The binder covered a largely hydrophobic patch on a bacterial thiol-disulfide isomerase/thioredoxin, formed by two helical stretches and neighboring loops and bordered by charged side chains. All structures and binding effects described here were computed, and none was measured in an experiment.

Target sequence: MASRHYPAPELDVSEWIGTPHTLEELRGKVVLIETFQMLCPGCVRYGLPQAQKVHRAFPQVTVLGLHTVFEHHEVTGVDALKVFLSEFRMTFPVGIDRQDGGMLPVTMRKYGLEGTPSTLVVDREGGLALSHFGQLDDLALGAVLGQVMADGRNE

Starting sequence of the 87-residue minibinder: SLYKLRYLWRRAADIAQDADDEDFAVQVFYVYFKFAVAVRGFSPDEVTEFFRESFQSEEGRAVREYLRREFGLTPDQVLRRVRERLQ

Structure prediction before any mutation:
């Protein structure tokens, strides 16, 4: 079944904390991807807690974090990221966006993202149903997730 | 090296200045304290003194006043709770 939405680019992840995933293997599932940086105040205050709420409330939604580092590289690394996720009680898998020497990490560039936090929703057919930069209202996100979960159910 | 501590403290303070929850505000300082200790190799005493000094500085006035007003917390109370969590 073809998606109504533009195809979501595949993730380009250099390392996973937790179970590794690709969008191709997640076909049939609704996926929420929360992009973040550990030192991004909006990510800590709004984005990551919202993603964790979805992870707890909607088991039918696969939640993934994408750690996309484009600032302050000297204080951000895998060991720091593990501490960060553990202490903020984020329990969804997190991929580290691949660095290839460009100004922005690879996945961030492929999606044309403006920054963090960005919330991405991928439908069951692999279409990018939402790409939102910045704080996102819980009810607005819930409405999108509800629509996307329903759209593919009877097919 | 101390620029790293100032940077971590500054980020924690920025997040805490708008926290709705007392435990979350303390948790933020704890996480970045732990970064300094566990990942960057500072001693807990070094980080404690630096954070205390930062709270007392002009740069720390806004977060100090916010924590006092919203939660009744002083910098020393925050740091005590941070050190307890580190245990």

The binder's first helix lay against target Leu39, Pro41, Val44 and Arg45. Its second helix ran along target Ala80, Val83, Phe84, Glu87 and Phe88. Each design was made from, and compared with, the best one so far, called the parent.

The substitution F35I, in the second helix, greatly improved predicted binding. Binder Phe35 had touched target Met38, Ala80, Val83 and Phe84, whereas isoleucine kept only Ala80 and Val83. Meanwhile, binder Tyr32 reached target Phe84, and binder Val39 reached target Asp79. The smaller side chain probably let the helix settle more comfortably. This design became the parent.

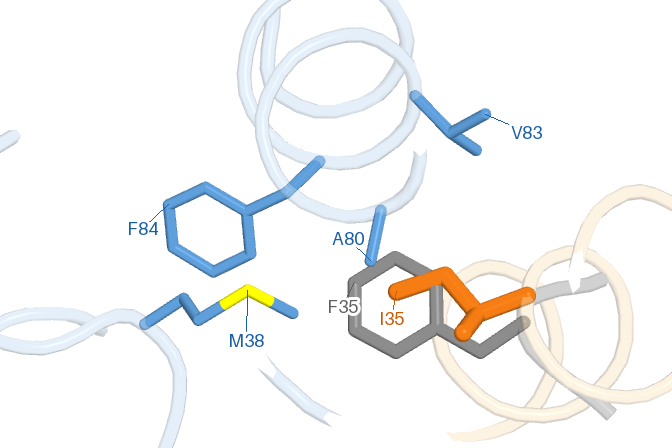
F35I is shown with the old side chain in gray, the new one in orange, and target Met38, Ala80, Val83 and Phe84 in blue. The close-ups each come from a single predicted structure, whose polar contacts are dashed; the text follows the consensus of the predictions, so the two can differ.

With I15V and Y32V, predicted binding was essentially unchanged. In the binder's first helix, Val15 still met target Pro41 and Val44 and added Leu39. Binder Val32 stayed on target Leu39 but lost tyrosine's contact with Phe84 and its hydrogen bond to the Met38 backbone. That bond appeared dispensable in this pairing, and the parent was kept.

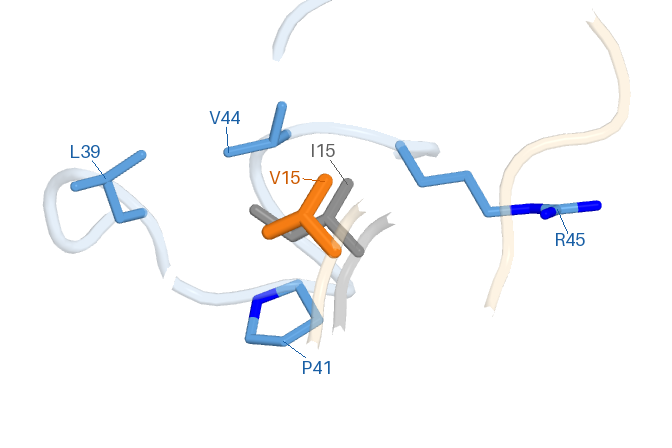
I15V is shown beside target Leu39, Pro41, Val44 and Arg45.

Combining D14Y, I15Y, F24W and Y32L made predicted binding much weaker. Binder Tyr15 gained hydrogen bonds to the backbone of target Met38 and Cys40, and binder Trp24 rested on target Val44 and Phe88, but binder Tyr14 and Leu32 found no steady partners. Lost packing at position 32 or a bulky ring at 15 may have outweighed the new bonds. The design was set aside.

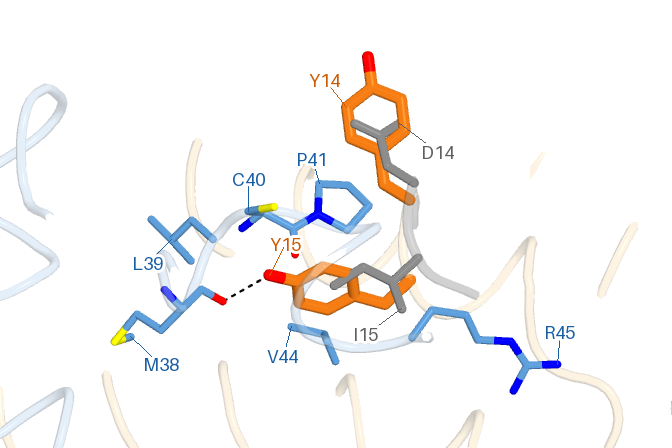
I15Y and D14Y appear with target Met38, Leu39, Cys40, Pro41, Val44 and Arg45.

A design carrying Y7L, F24L, Q27I and Y32R sharply reduced predicted binding and was dropped. In the parent, binder Tyr7, Gln27 and Tyr32 had hydrogen-bonded to target His72, Glu87 and Met38, respectively, and binder Phe24 had lain on target Val44 and Arg45. The variant could not be placed reliably on the target, so its contacts were unknown. Burying a charged arginine beside target Leu39 and Phe84 was one plausible cost.

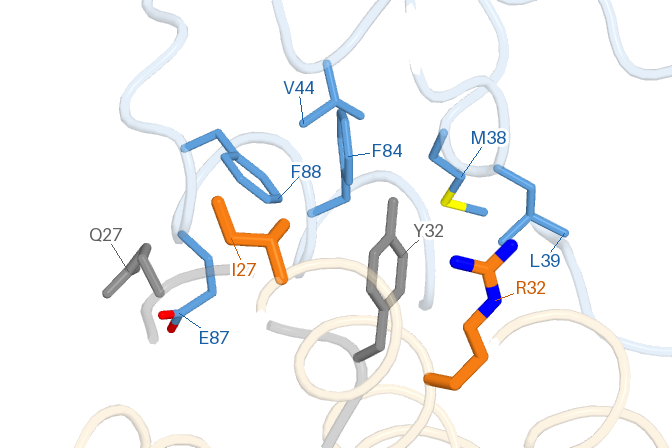
Y32R and Q27I are drawn with target Met38, Leu39, Val44, Phe84, Glu87 and Phe88.

Y7I and D18G, both in the first helix, gave stronger predicted binding. Binder Ile7 still packed against target His72, without tyrosine's hydrogen bond or its contact with Leu39. Binder Gly18 gave up a salt bridge to target Arg45, which now formed a backbone hydrogen bond with binder Ile15, while binder Phe24 gained target Phe88. Exposed polar bonds often contribute little because water competes for them, which may explain why these could be spared. Both substitutions were carried forward.

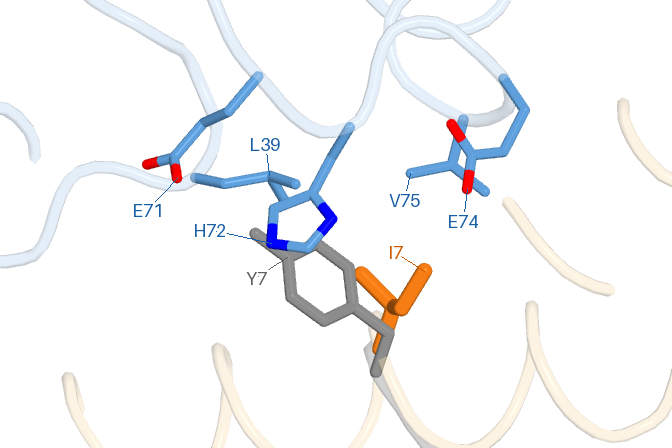
Y7I is shown near target Leu39, Glu71, His72, Glu74 and Val75.

After R11G, Q27L, R40F and R69E, predicted binding was improved. Binder Arg40 had hydrogen-bonded to the backbone of target Glu74, and phenylalanine instead leaned on Val75. Binder Leu27 kept target Phe88 while losing a bond to the Glu87 backbone. Binder Gly11 shed arginine's bonds to target Leu39 and Glu71, and position 69 had no steady contact either way. Better matching of nonpolar surfaces could account for the gain, although no substitution was isolated. All four entered the parent.

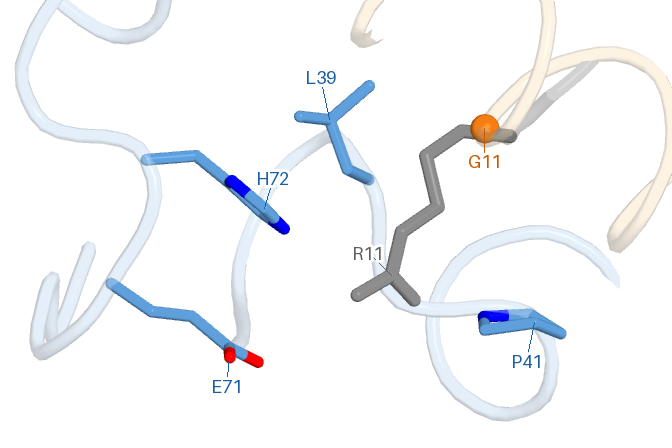
R11G appears alongside target Leu39, Pro41, Glu71 and His72.

Together, Y3Q, L8A, F24R and V39E reduced predicted binding. Binder Glu39 retained valine's contacts with target Asp79 and Ala80 but brought a negative charge close to the aspartate. Binder Ala8 no longer reached target Val75, binder Arg24 exchanged packing on target Val44 for a hydrogen bond to its backbone, and position 3 remained marginal. Charge repulsion and lost hydrophobic contact were both likely contributors. The parent stood.

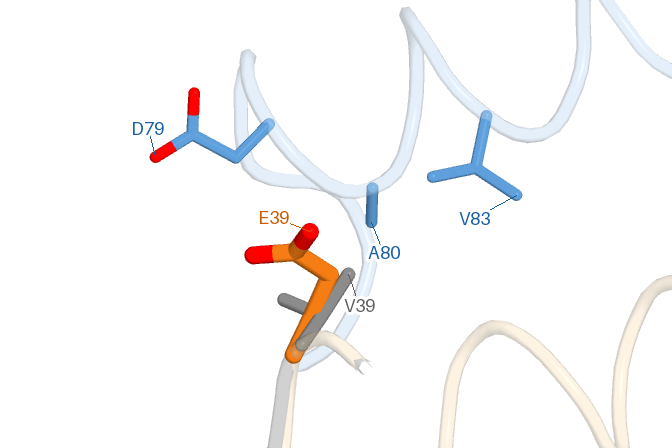
V39E is drawn with target Asp79, Ala80 and Val83.

Shortening two isoleucines through I7V and I15V left predicted binding about the same. Binder Val7 still met target His72 and Val75, and binder Val15 kept target Pro41, Val44 and the backbone bond with Arg45. The missing methyl groups seemed to matter little, and the parent remained.

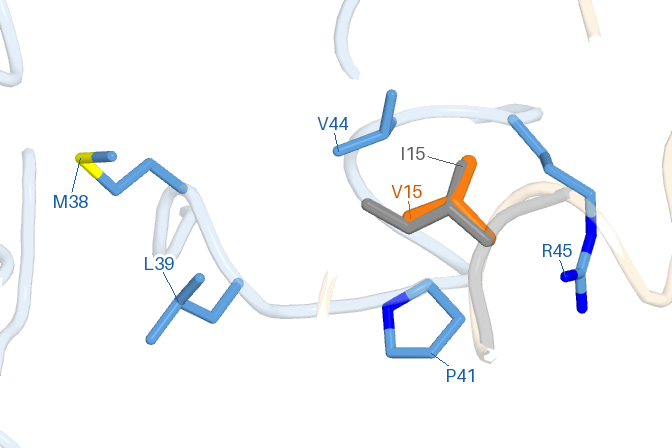
I15V appears with target Met38, Leu39, Pro41, Val44 and Arg45.

The set K4T, L8M, I15L and F40N led to weaker predicted binding and was not kept. Binder Thr4 and Met8 still touched target Val75, and binder Leu15 preserved isoleucine's contacts. Binder Asn40, however, lost the ring's contact with target Val75, while binder Phe24 and Val31 slipped from target Phe88 and Phe84, respectively. The small polar residue at 40 was a natural suspect, though the other substitutions may have contributed.

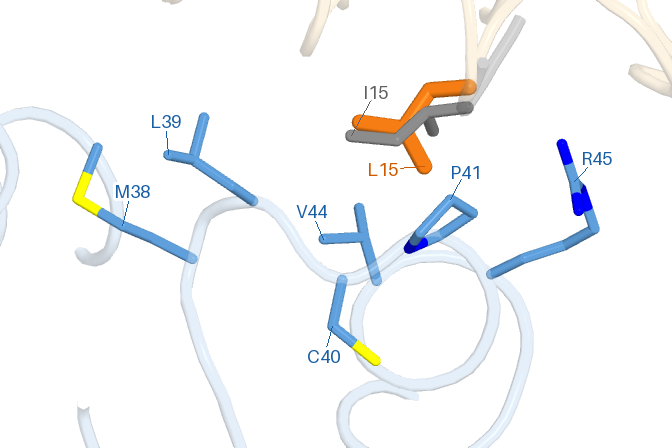
I15L is shown with target Met38, Leu39, Cys40, Pro41, Val44 and Arg45.

F24Y and L27K produced no clear change in predicted binding. Binder Tyr24 traded its packing for a hydrogen bond to the backbone of target Val44. Binder Lys27 stayed on target Phe88 and bonded to the Glu87 backbone, but approached the positively charged target Arg89. Gains and costs may have canceled, and neither substitution was retained.

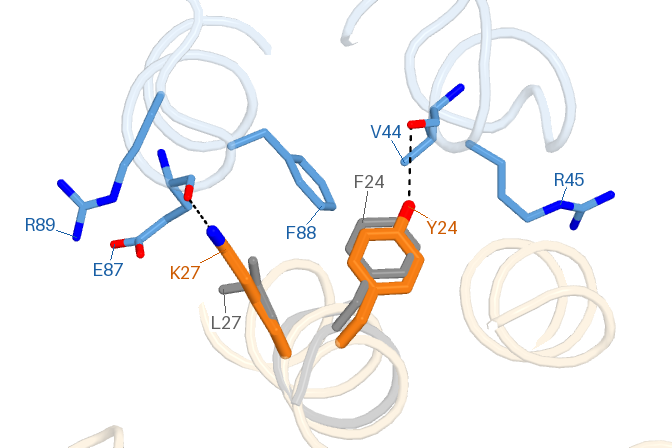
F24Y and L27K are drawn beside target Val44, Arg45, Glu87, Phe88 and Arg89.

With I7L and G18Q, predicted binding stayed level. Binder Leu7 covered target His72 and Val75 as isoleucine had. Binder Gln18 reached target Pro41 and Arg45 and made a backbone hydrogen bond with the latter. That arginine also gained a salt bridge to binder Asp20 but lost its bonds to binder Asp14 and Ile15, apparently an even exchange. The parent was kept.

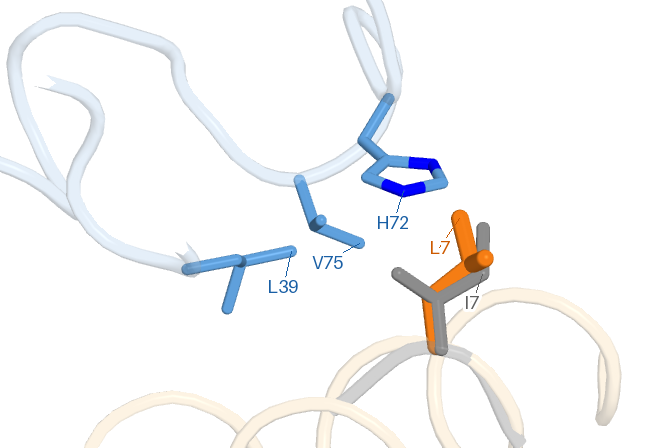
I7L is shown near target Leu39, His72 and Val75.

The pair G18P and F24W left predicted binding largely unchanged and was not adopted. Binder Pro18 rested against target Arg45, while binder Trp24 kept target Val44 and swapped Phe88 for Arg45. Proline often disturbs helices, and the contacts did not explain why it was tolerated here.

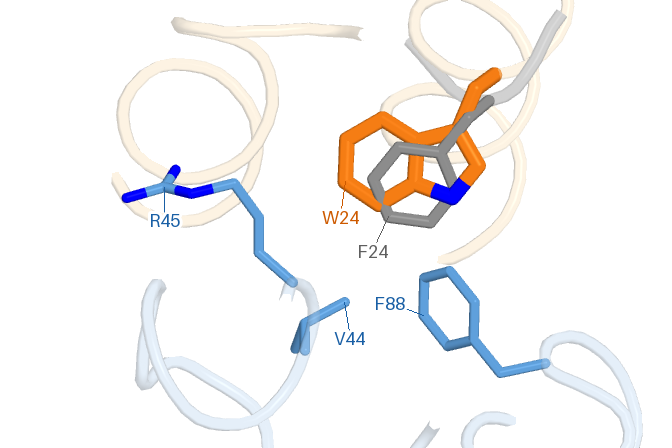
F24W appears beside target Val44, Arg45 and Phe88.

For L2E, I7M, Q17Y and R85M, predicted binding was similar to the parent's. Binder Met7 maintained contact with target His72 and Val75, and binder Glu2 had no lasting partner. Binder Tyr17 formed a backbone hydrogen bond with target Arg45, and binder Met85 removed a positive charge near target Arg89. These changes were perhaps too peripheral to matter, and the parent stayed.

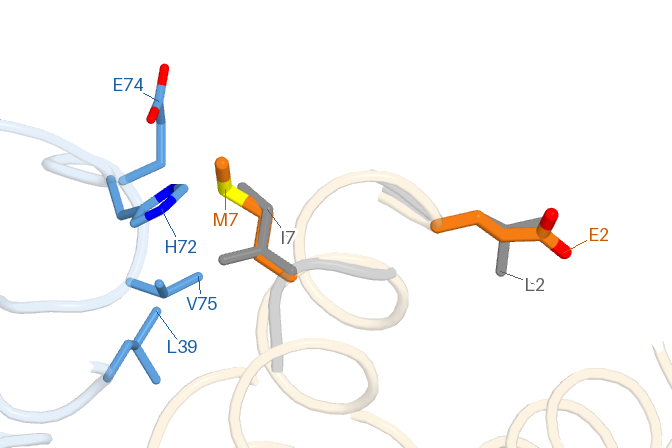
I7M and L2E are drawn with target Leu39, His72, Glu74 and Val75.

On its own, R81L had no appreciable effect on predicted binding. This fitted its location in the binder's fifth helix, where neither arginine nor leucine steadily touched the target. It was not carried forward.

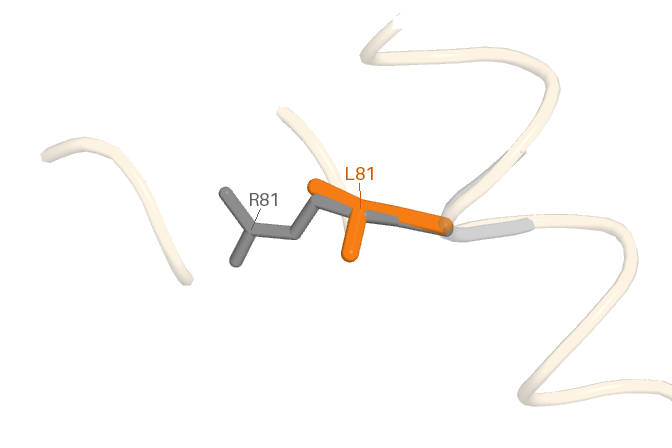
R81L is shown with no target residue near enough to be drawn.

After L27F, predicted binding was about unchanged. Binder Phe27 spanned target Glu87 as well as Phe88, but binder Phe24 lost target Val44 and Phe88, and binder Val31 lost target Phe84. The larger ring may have gained contact at its neighbors' expense, and the parent was retained.

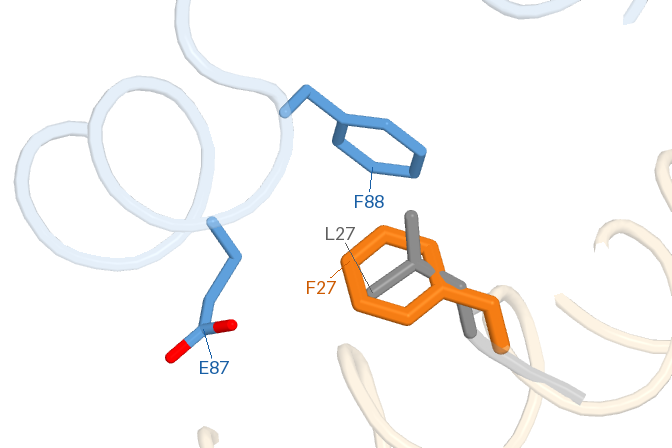
L27F appears with target Glu87 and Phe88.

The best design overall carried Y7I, R11G, D18G, Q27L, F35I, R40F and R69E. Its predicted binding was much stronger than the starting design's, and its interface was modelled with confidence.

Final sequence: SLYKLRILWRGAADIAQGADDEDFAVLVFYVYFKIAVAVFGFSPDEVTEFFRESFQSEEGRAVREYLREEFGLTPDQVLRRVRERLQ

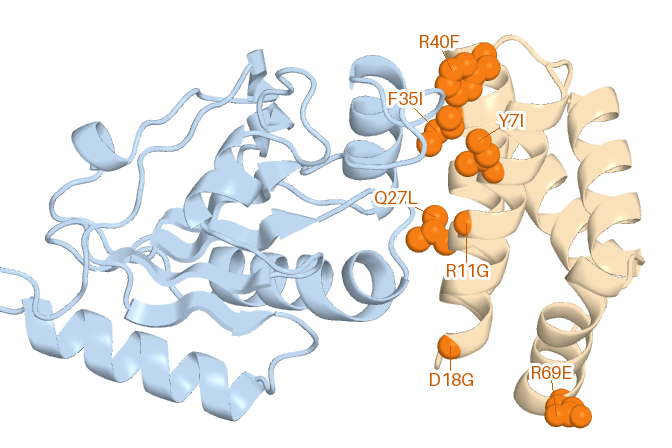
The whole final complex is shown with the target in pale blue, the binder in pale orange, and side chains that differ from the start as orange spheres.

Against this target, the predictions favored a mostly nonpolar face spread over two binder helices. On the first, aliphatic residues of several sizes suited position 7, against target His72 and Val75, with binder Leu8 alongside. Isoleucine or valine suited position 15, over target Pro41 and Val44. Target Arg45 could be met through backbone hydrogen bonds, without an acidic residue at binder position 18.

On the second helix, the clearest preference was isoleucine over phenylalanine at 35, against target Ala80 and Val83. Binder Phe24, Leu27, Val28 and Val31 surrounded target Phe88, with some latitude at 24 and 27. Binder Tyr32 covered target Leu39 and Phe84, binder Lys34 paired with target Glu87, and binder Val39 and Phe40 supplied nonpolar contact with target Ala80 and Val75, respectively. The predictions disfavored designs with tyrosine at binder position 15, leucine or arginine at 32, a negative charge at 39, or small residues at 8 or 40 that lost target Val75, although each of these was tested only alongside other substitutions.